Design review of a minibinder against phosphoglycolate phosphatase

The starting design is a 65-residue minibinder that lays its first helix against a largely helical patch of phosphoglycolate phosphatase from Phycisphaerae bacterium. All structures and binding effects here are model predictions, and experiments might show something different.

Target sequence: MLVLFDIDGTMLSSEGVGVRSIEETCEAMFAKTCSLDGIPVGGRLDPLIWDDVCAKYEIKNTALLHDEFRKRYVDILAKNISAVAVTVLPGVKDLVSALAATDNVTLGLVTGNYEETGRMKVEQAGFDSSIFTANAWGTDGKVRNELPPVAIANHDEVGPVVLLGDTIHDVTSGKSAGCNVIAVCTGSHDRGRLEASEPDLLLEDLSDVEAVLHWMTNIHNQ

Starting design: MKKVLNEKMSLRALLIILDFQIIFYGEDKLTKSKKETVEELKRLIEIRKKINAATGISDDEVPFN

Predicted complex (target, then binder):
């Protein structure tokens, strides 16, 4: 069984350190105050957020400029993340520990983050990022729907796939790839919006770890 | 997988993992290596019970690792 986690708003919260670090990076690069106000961030790919920043500030977006942004953003986030409480969301610690202890379960990340920033957030929360072996990062597709297939292709097992996320983008991308989708109300999108996207399971949070594991077992045994 | 299991884990976390091994595989279908994992879990559970009893520390106070 493959279990794919979104990071922000699903596994952890980080007091907006990502948004602040993007703004700080852009300010350093452009020598002026930069804001993500009016730019959607929840469930979005960081390269697409960068595209929107370039559009907002009328910056010619080149591959070289994007590579410079990525490198500087990684360094700035590394400095800033040590000064915030990165909080593991309810039940995620025990859920991940149970899945990681199980040989026929492969763990992966499906995230809009760059690899460096995604691993950094997960490690700051107290996880060993190396337990997630079937991953897709914000650079692995042009749209979120392209990410779950990349993660699925990065594992050797045949079997059902479960995807956990907090946005309608997680639900839509997971369903389009044939995943069984759990949506949680712990992040960017509210319950009504998530319900309308038709997840296979909708939860307030992951605090009832035994119920989540039981549901996954039923999927596995189908 | 054995890298995830350690003596710093809470009693609650260890019990959840043990129960999941039994439910996910089926108790009657455990291979030799999965039986070894179950025995390691039982050992860690007994160690954690002794630590919690000896220190009076609530299982909720066990540090995240």
């Amino acid at each position: 069984m493959l279990v794919l986690f979104d990071i922000d708003g699903t596994m952890l919260s980080s007091e907006g350190v990502g948004v602040r670090s993007i703004e700080e990076t852009c300010e350093a690069m452009f020598a002026k105050t930069c804001s993500l106000d009016g730019i959607p961030v929840g469930g979005r790919l960081d390269p697409l957020i960068w595209d929107d920043v370039c559009a907002k500030y009328e910056i010619k977006n080149t591959a070289l400029l994007h590579d410079e942004f990525r490198k500087r953003y990684v360094d700035i986030l590394a400095k800033n993340i040590s000064a915030v409480a990165v909080t593991v969301l309810p039940g995620v610690k025990d859920l991940v520990s149970a899945l990681a202890a199980t040989d026929n379960v492969t763990l992966g990340l499906v995230t809009g983050n760059y690899e460096e920033t995604g691993r950094m957030k997960v490690e700051q929360a107290g996880f060993d990022s190396s337990i997630f072996t079937a991953n897709a990062w914000g650079t692995d597709g042009k749209v979120r729907n392209e990410l779950p297939p990349v993660a699925i292709a990065n594992h050797d097992e045949v079997g059902p796939v479960v995807l956990l996320g907090d946005t309608i983008h997680d639900v839509t991308s997971g369903k389009s790839a044939g995943c069984n989708v759990i949506a949680v109300c712990t992040g960017s999108h509210d319950r009504g919006r998530l319900e309308a996207s038709e997840p296979d399971l909708l939860l307030e949070d992951l605090s009832d770890v035994e119920a989540v594991l039981h549901w996954m077992t039923n999927i596995h045994n189908q | 997988m054995k890298k995830v299991l350690n003596e710093k884990m809470s009693l609650r976390a260890l019990l959840i993992i043990l129960d999941f091994q039994i439910i996910f595989y089926g108790e009657d279908k455990l291979t030799k290596s999965k039986k070894e994992t179950v025995e390691e879990l039982k050992r860690l559970i007994e160690i954690r019970k002794k630590i919690n009893a000896a220190t009076g520390i609530s299982d909720d106070e066990v540090p995240f690792n």

The binder's first helix meets the target helices carrying A98 and L213, along with the T102–N104 loop. The binder's N-terminal loop lies over target A100 and A101, and its C-terminal tail reaches target K93. Every replacement is made in the binder, and each design is compared with the incumbent, the best so far.

Design 1 combines M1E, A13S, I17M and F20W. Binder M1 lies along target A100 through D103, A13 grazes target D94, I17 rests on target S97, A98 and A101, and F20 sits among target A98, L99, T102 and L213. Predicted binding is greatly reduced. The variant has no reliable placement, so its contacts cannot be read. Tryptophan may crowd the site, but any of the replacements could be responsible.

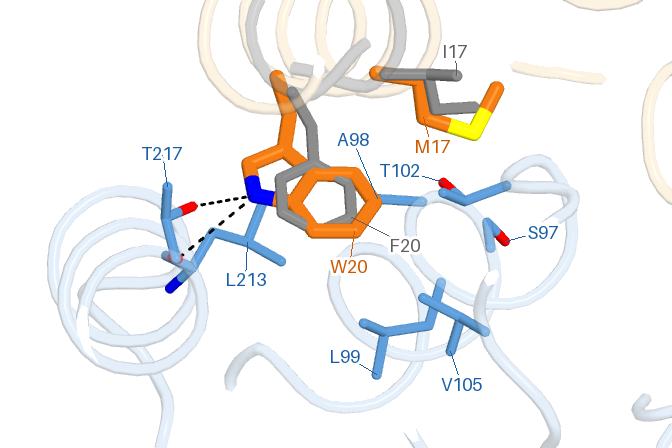
F20W and I17M near target S97, A98, L99, T102 and L213, with old side chains gray, new ones orange and target residues blue. Here and below, any dashes link polar atoms that lie close in one sampled model; the text follows the consensus of the predictions, so the two can differ.

Design 2 makes P63I, at a tail proline that only brushes target K93. It is expected to be a much weaker binder, and its position on the target is uncertain. So faint a contact hardly explains this, though removing proline's constraint on the backbone could unsettle the tail.

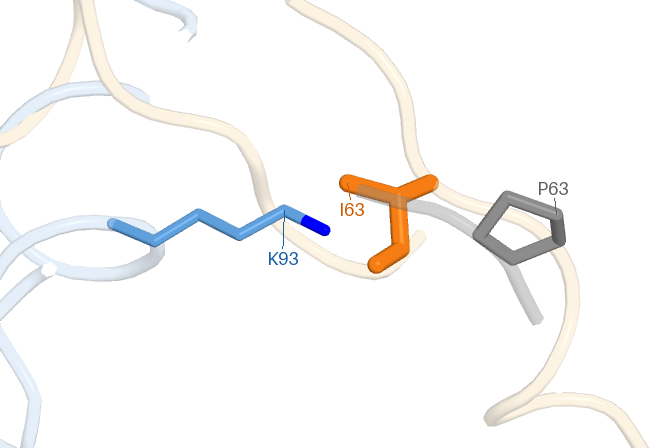
P63I beside target K93, with the variant overlaid on the earlier pose.

Design 3 tries F20Y alone, adding a hydroxyl to the ring that lies against target A98, L99, T102 and L213. Predicted binding falls sharply, and no dependable pose emerges. These surroundings are mostly nonpolar, so the hydroxyl probably lacks room or a hydrogen-bond partner. A tight fit around phenylalanine would also agree with the tryptophan variant.

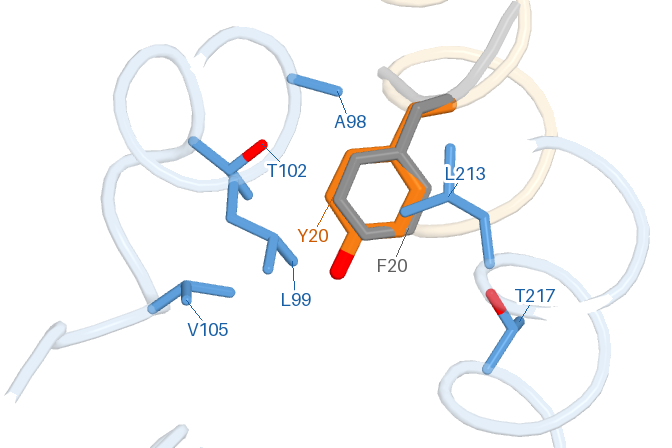
F20Y among target A98, L99, T102, V105, L213 and T217.

Design 4 introduces S33Y in the second helix, where the serine has no persistent contact with the target. Predicted binding is far poorer, with no settled placement. A large ring might obstruct the nearby target loop, but the contacts offer no explanation.

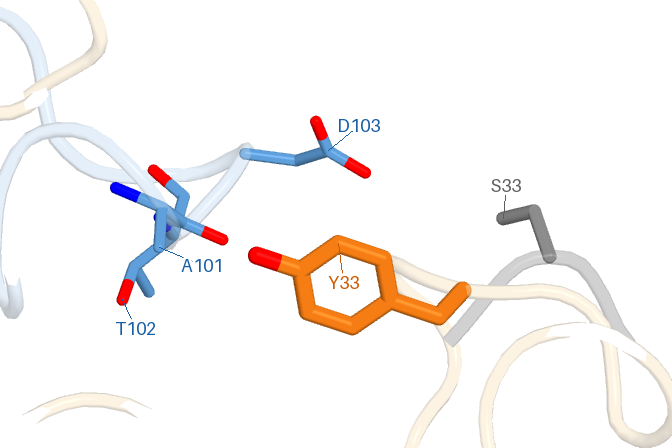
S33Y near target A101, T102 and D103, with the variant overlaid on the earlier pose.

Design 5 pairs I16K with F64I. Binder I16 leans on target D94, while F64 lies against target K93, G126 and F127. The result is expected to be a much weaker binder, without a trustworthy pose. Lysine might in principle pair with the aspartate, but nothing shows that it does, and its effect cannot be separated from that of the tail replacement.

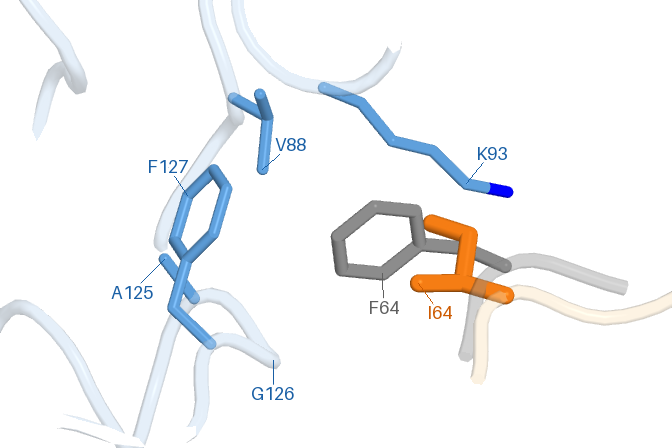
F64I near target V88, K93, A125, G126 and F127.

Design 6 carries Y25F and E27A. Binder Y25 rests on target T102 and N104 and hydrogen-bonds to N104 and the D103–N104 backbone, while E27 has no regular partner on the target. Predicted binding drops steeply, and the binder cannot be placed with confidence. A wholly nonpolar ring may suit this polar loop poorly, although E27A could contribute.

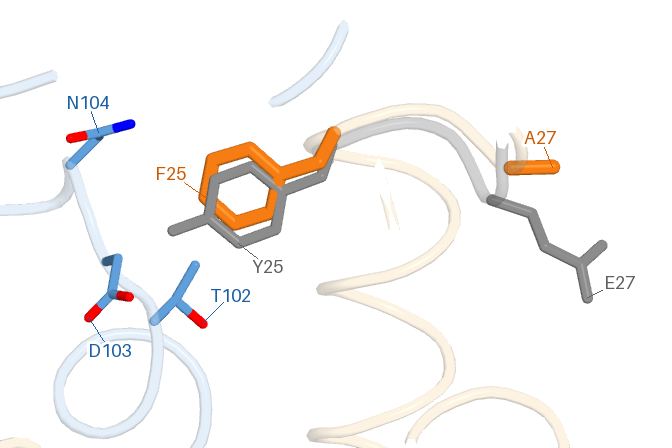
Y25F and E27A with target T102, D103 and N104.

Design 7 combines Y25N, L30M, T31S and F64Y. Binder Y25 holds the target's T102–N104 loop, F64 meets target K93, G126 and F127, and neither L30 nor T31 stays in touch with the target. Predicted binding is greatly reduced, again with an unresolved pose. Asparagine keeps polarity but gives up the ring and its reach, which is one possible cause among several.

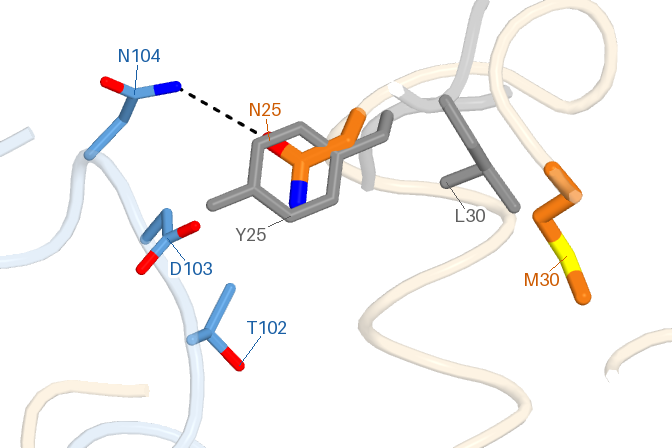
Y25N and L30M with target T102, D103 and N104.

Design 8 makes Y25H alone, replacing the tyrosine that hydrogen-bonds to the same target loop. It is expected to be a stronger binder and becomes the incumbent. Histidine rests on target T102 and D103 without the old hydrogen bonds, so those appear dispensable. Binder I16 moves from target D94 to E210, while binder V4 gains contact with target A101 and binder Q21 with target T102. Binder R12 loses its salt bridge to target D94, and binder D19 is no longer close to the like-charged target E210. A compact polar ring may let the helix seat better, which would fit the phenylalanine and asparagine variants too.

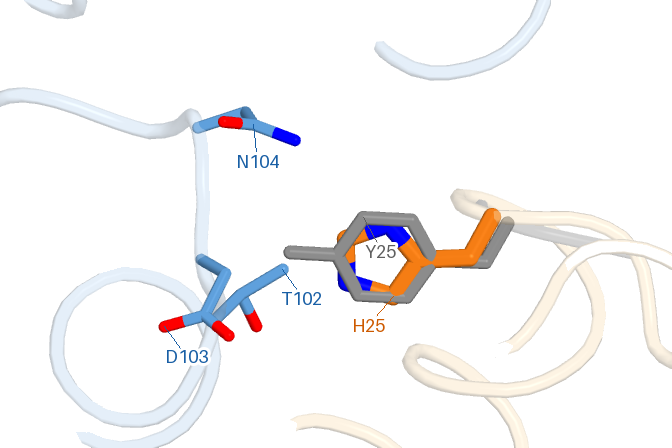
Y25H beside target T102, D103 and N104.

Design 9 adds L5I and I17T. In the incumbent, binder L5 touches target A101, and I17 touches target S97 and A98. Predicted binding is improved, and both replacements carry forward. I5 keeps its contact with target A101, while T17 retains only target A98. Binder I16 picks up target V209, and binder F64 regains target K93. The smaller threonine may let the helix settle closer, but neither replacement is tested alone.

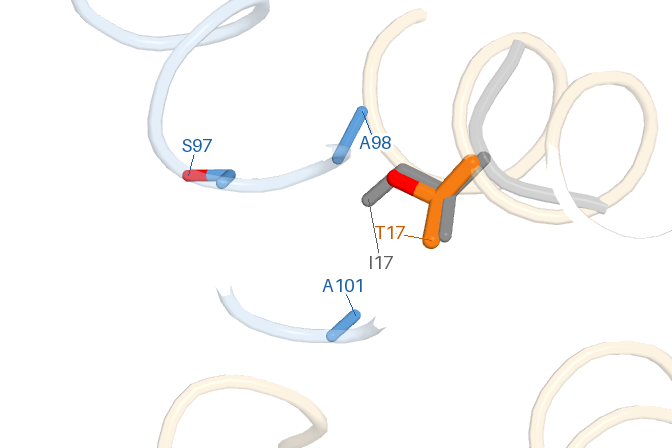
I17T beside target S97, A98 and A101.

Design 10 makes T31S, removing a methyl group from a loop residue with no lasting target contact. This is expected to be a far weaker binder. Serine does not engage the target either, yet the pose moves. Binder K2 loses its salt bridge to target D103, and binder V4 leaves target S97 and A100. Binder Q21 gains a hydrogen bond to the target A101 backbone, and binder F24 meets target N104. Threonine may help shape the loop between the binder's helices, which could also bear on design 7.

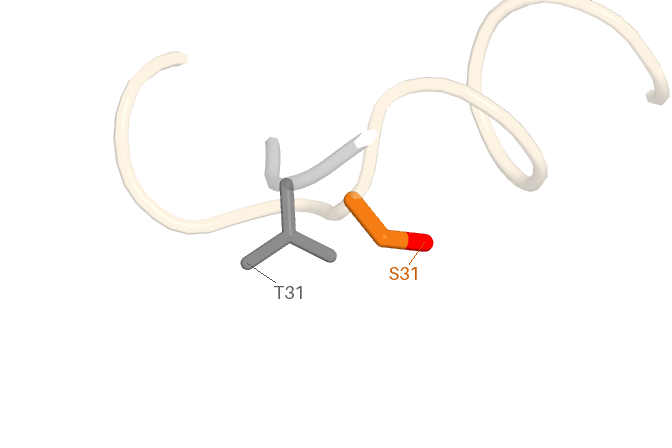
T31S, with the old binder overlaid on the new pose and no target residue near enough to draw.

Design 11 combines L15E, I23L, K34N and F64L. Binder L15 has no sustained target contact, I23 lies on target T217, K34 skims target D103 and N104, and F64 touches target K93. Predicted binding is improved, and the whole set enters the incumbent. L23 spans target H214 and T217, and N34 hydrogen-bonds to target D103. Neither E15 nor L64 holds on to the target, and binder D19 is again near target E210. The broader packing at 23 and the hydrogen bond at 34 are plausible contributors, though the credit belongs to the group.

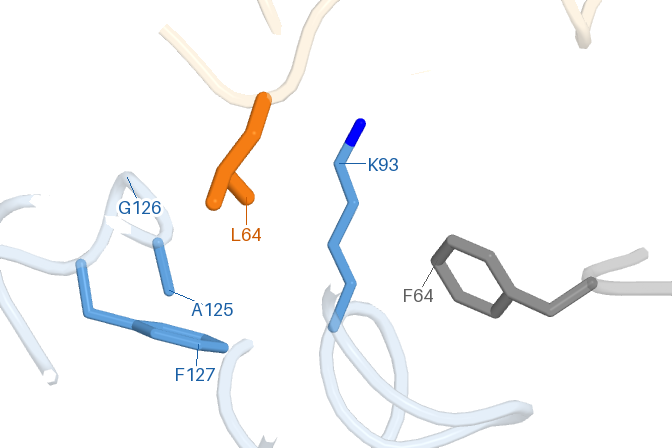
F64L near target K93, A125, G126 and F127, with the old binder overlaid on the new pose.

Design 12 brings in K2D, I5V, A13M and L23K. Binder K2 touches target A101 and forms a salt bridge with target D103, I5 rests on target A101, A13 grazes target D94, and L23 covers target H214 and T217. Predicted binding is reduced. The pose changes, and D2 and V5 both disengage. M13 reaches target D94 and V209, K23 makes a backbone hydrogen bond with target N221, and binder H25 bonds to target N104. However, binder V4, I16 and F20 lose target A101, V209 and A98, respectively. Reversing the charge beside target D103 and giving up nonpolar packing probably outweigh the additions.

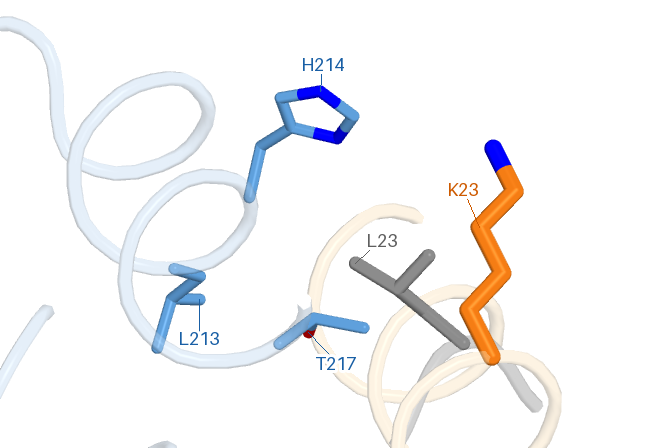
L23K near target L213, H214 and T217.

Design 13 pairs R12D with L23V. Binder R12 has its salt bridge to target D94 in the incumbent, and L23 lies across target H214 and T217. The variant is expected to be a weaker binder. D12 makes no stable contact, and V23 reaches only target T217. An acid cannot pair with D94 and valine is shorter than leucine, so either change may account for the decline.

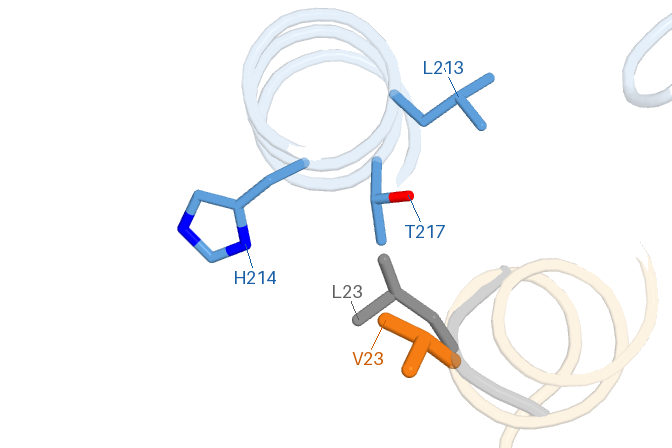
L23V near target L213, H214 and T217.

Design 14 carries R12K and F24S. Binder R12 pairs with target D94, and F24 nestles among target M1, T102, N104, V105 and H220. Predicted binding is greatly reduced. K12 keeps the charge but not the salt bridge, and S24 only brushes target T102, N104, T217 and H220. Binder H25 gains hydrogen bonds to target D103 and N104, while binder K2 and I5 lose target A101 and binder F20 loses target A98. Emptying the space the ring filled is the likeliest cause, though the lost salt bridge may add to it.

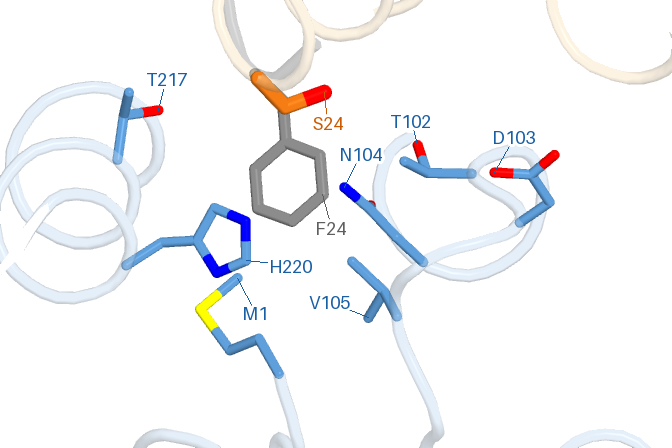
F24S among target M1, T102, N104, V105, T217 and H220.

Design 15 combines K2R, S10R, F24H and N65S. Binder K2 contacts target A101 and D103, S10 lightly touches target D94, F24 fills the site beside target M1 and V105, and N65 has no steady partner. It is expected to be a much weaker binder. R10 forms a salt bridge with target D94, and S65 makes a backbone hydrogen bond with target K93, but R2 disengages and binder I5 loses target A101. H24 keeps target T102, V105 and H220 while losing target M1 and N104. Together with the serine variant, this suggests that position 24 needs a large nonpolar ring, though neither replacement there is isolated.

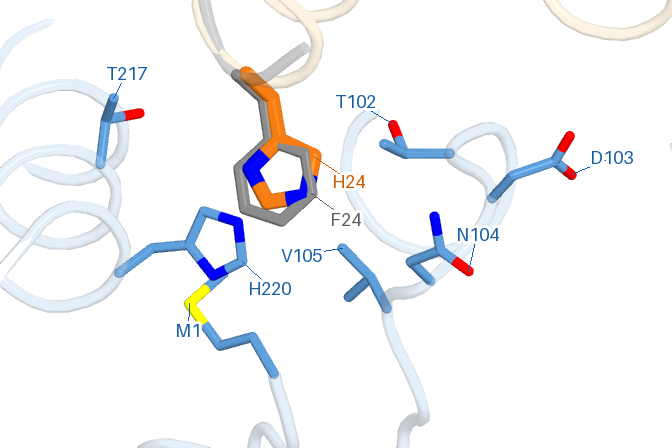
F24H among target M1, T102, N104, V105, T217 and H220.

The best overall is design 11, carrying L5I, L15E, I17T, I23L, Y25H, K34N and F64L. It is expected to be a much stronger binder than the starting design, and its interface is predicted with confidence.

Final design: MKKVINEKMSLRALEITLDFQILFHGEDKLTKSNKETVEELKRLIEIRKKINAATGISDDEVPLN

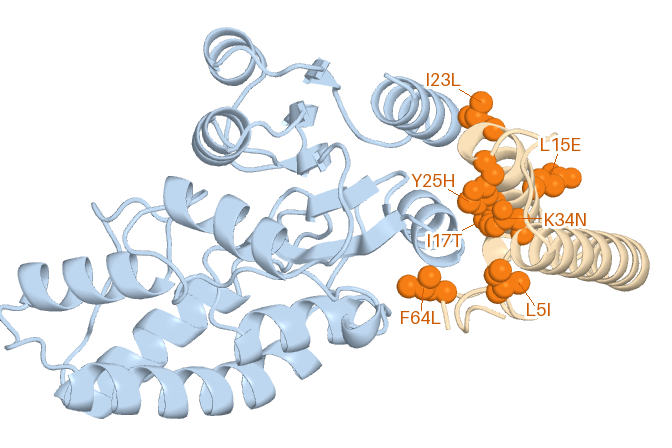
The final complex, with the target pale blue, the binder pale orange and side chains that differ from the start as orange spheres.

Against this target, the predictions favor a helix anchored by phenylalanines at binder positions 20 and 24, the first against target A98, L99, T102 and L213, the second against target M1, V105 and H220. Beside them, they favor a compact polar ring at 25, the only improvement traced to a single replacement. With less certainty, they favor leucine at 23 across target H214 and T217, threonine at 17 over target A98, and aliphatic residues at 4, 5 and 16 against target A101 and V209.

Around this core, the favored design offers binder K2 and R12 to target D103 and D94, with hydrogen bonds from binder Q21 to target T102 and from binder S33 and N34 to target D103. It needs no target contact from position 64. The predictions argue against bulkier or more polar rings at 20, small or polar residues at 24, acids at 2 and 12, and tyrosine at 33. They also favor keeping binder T31 and P63, which appear to matter despite little or no contact with the target.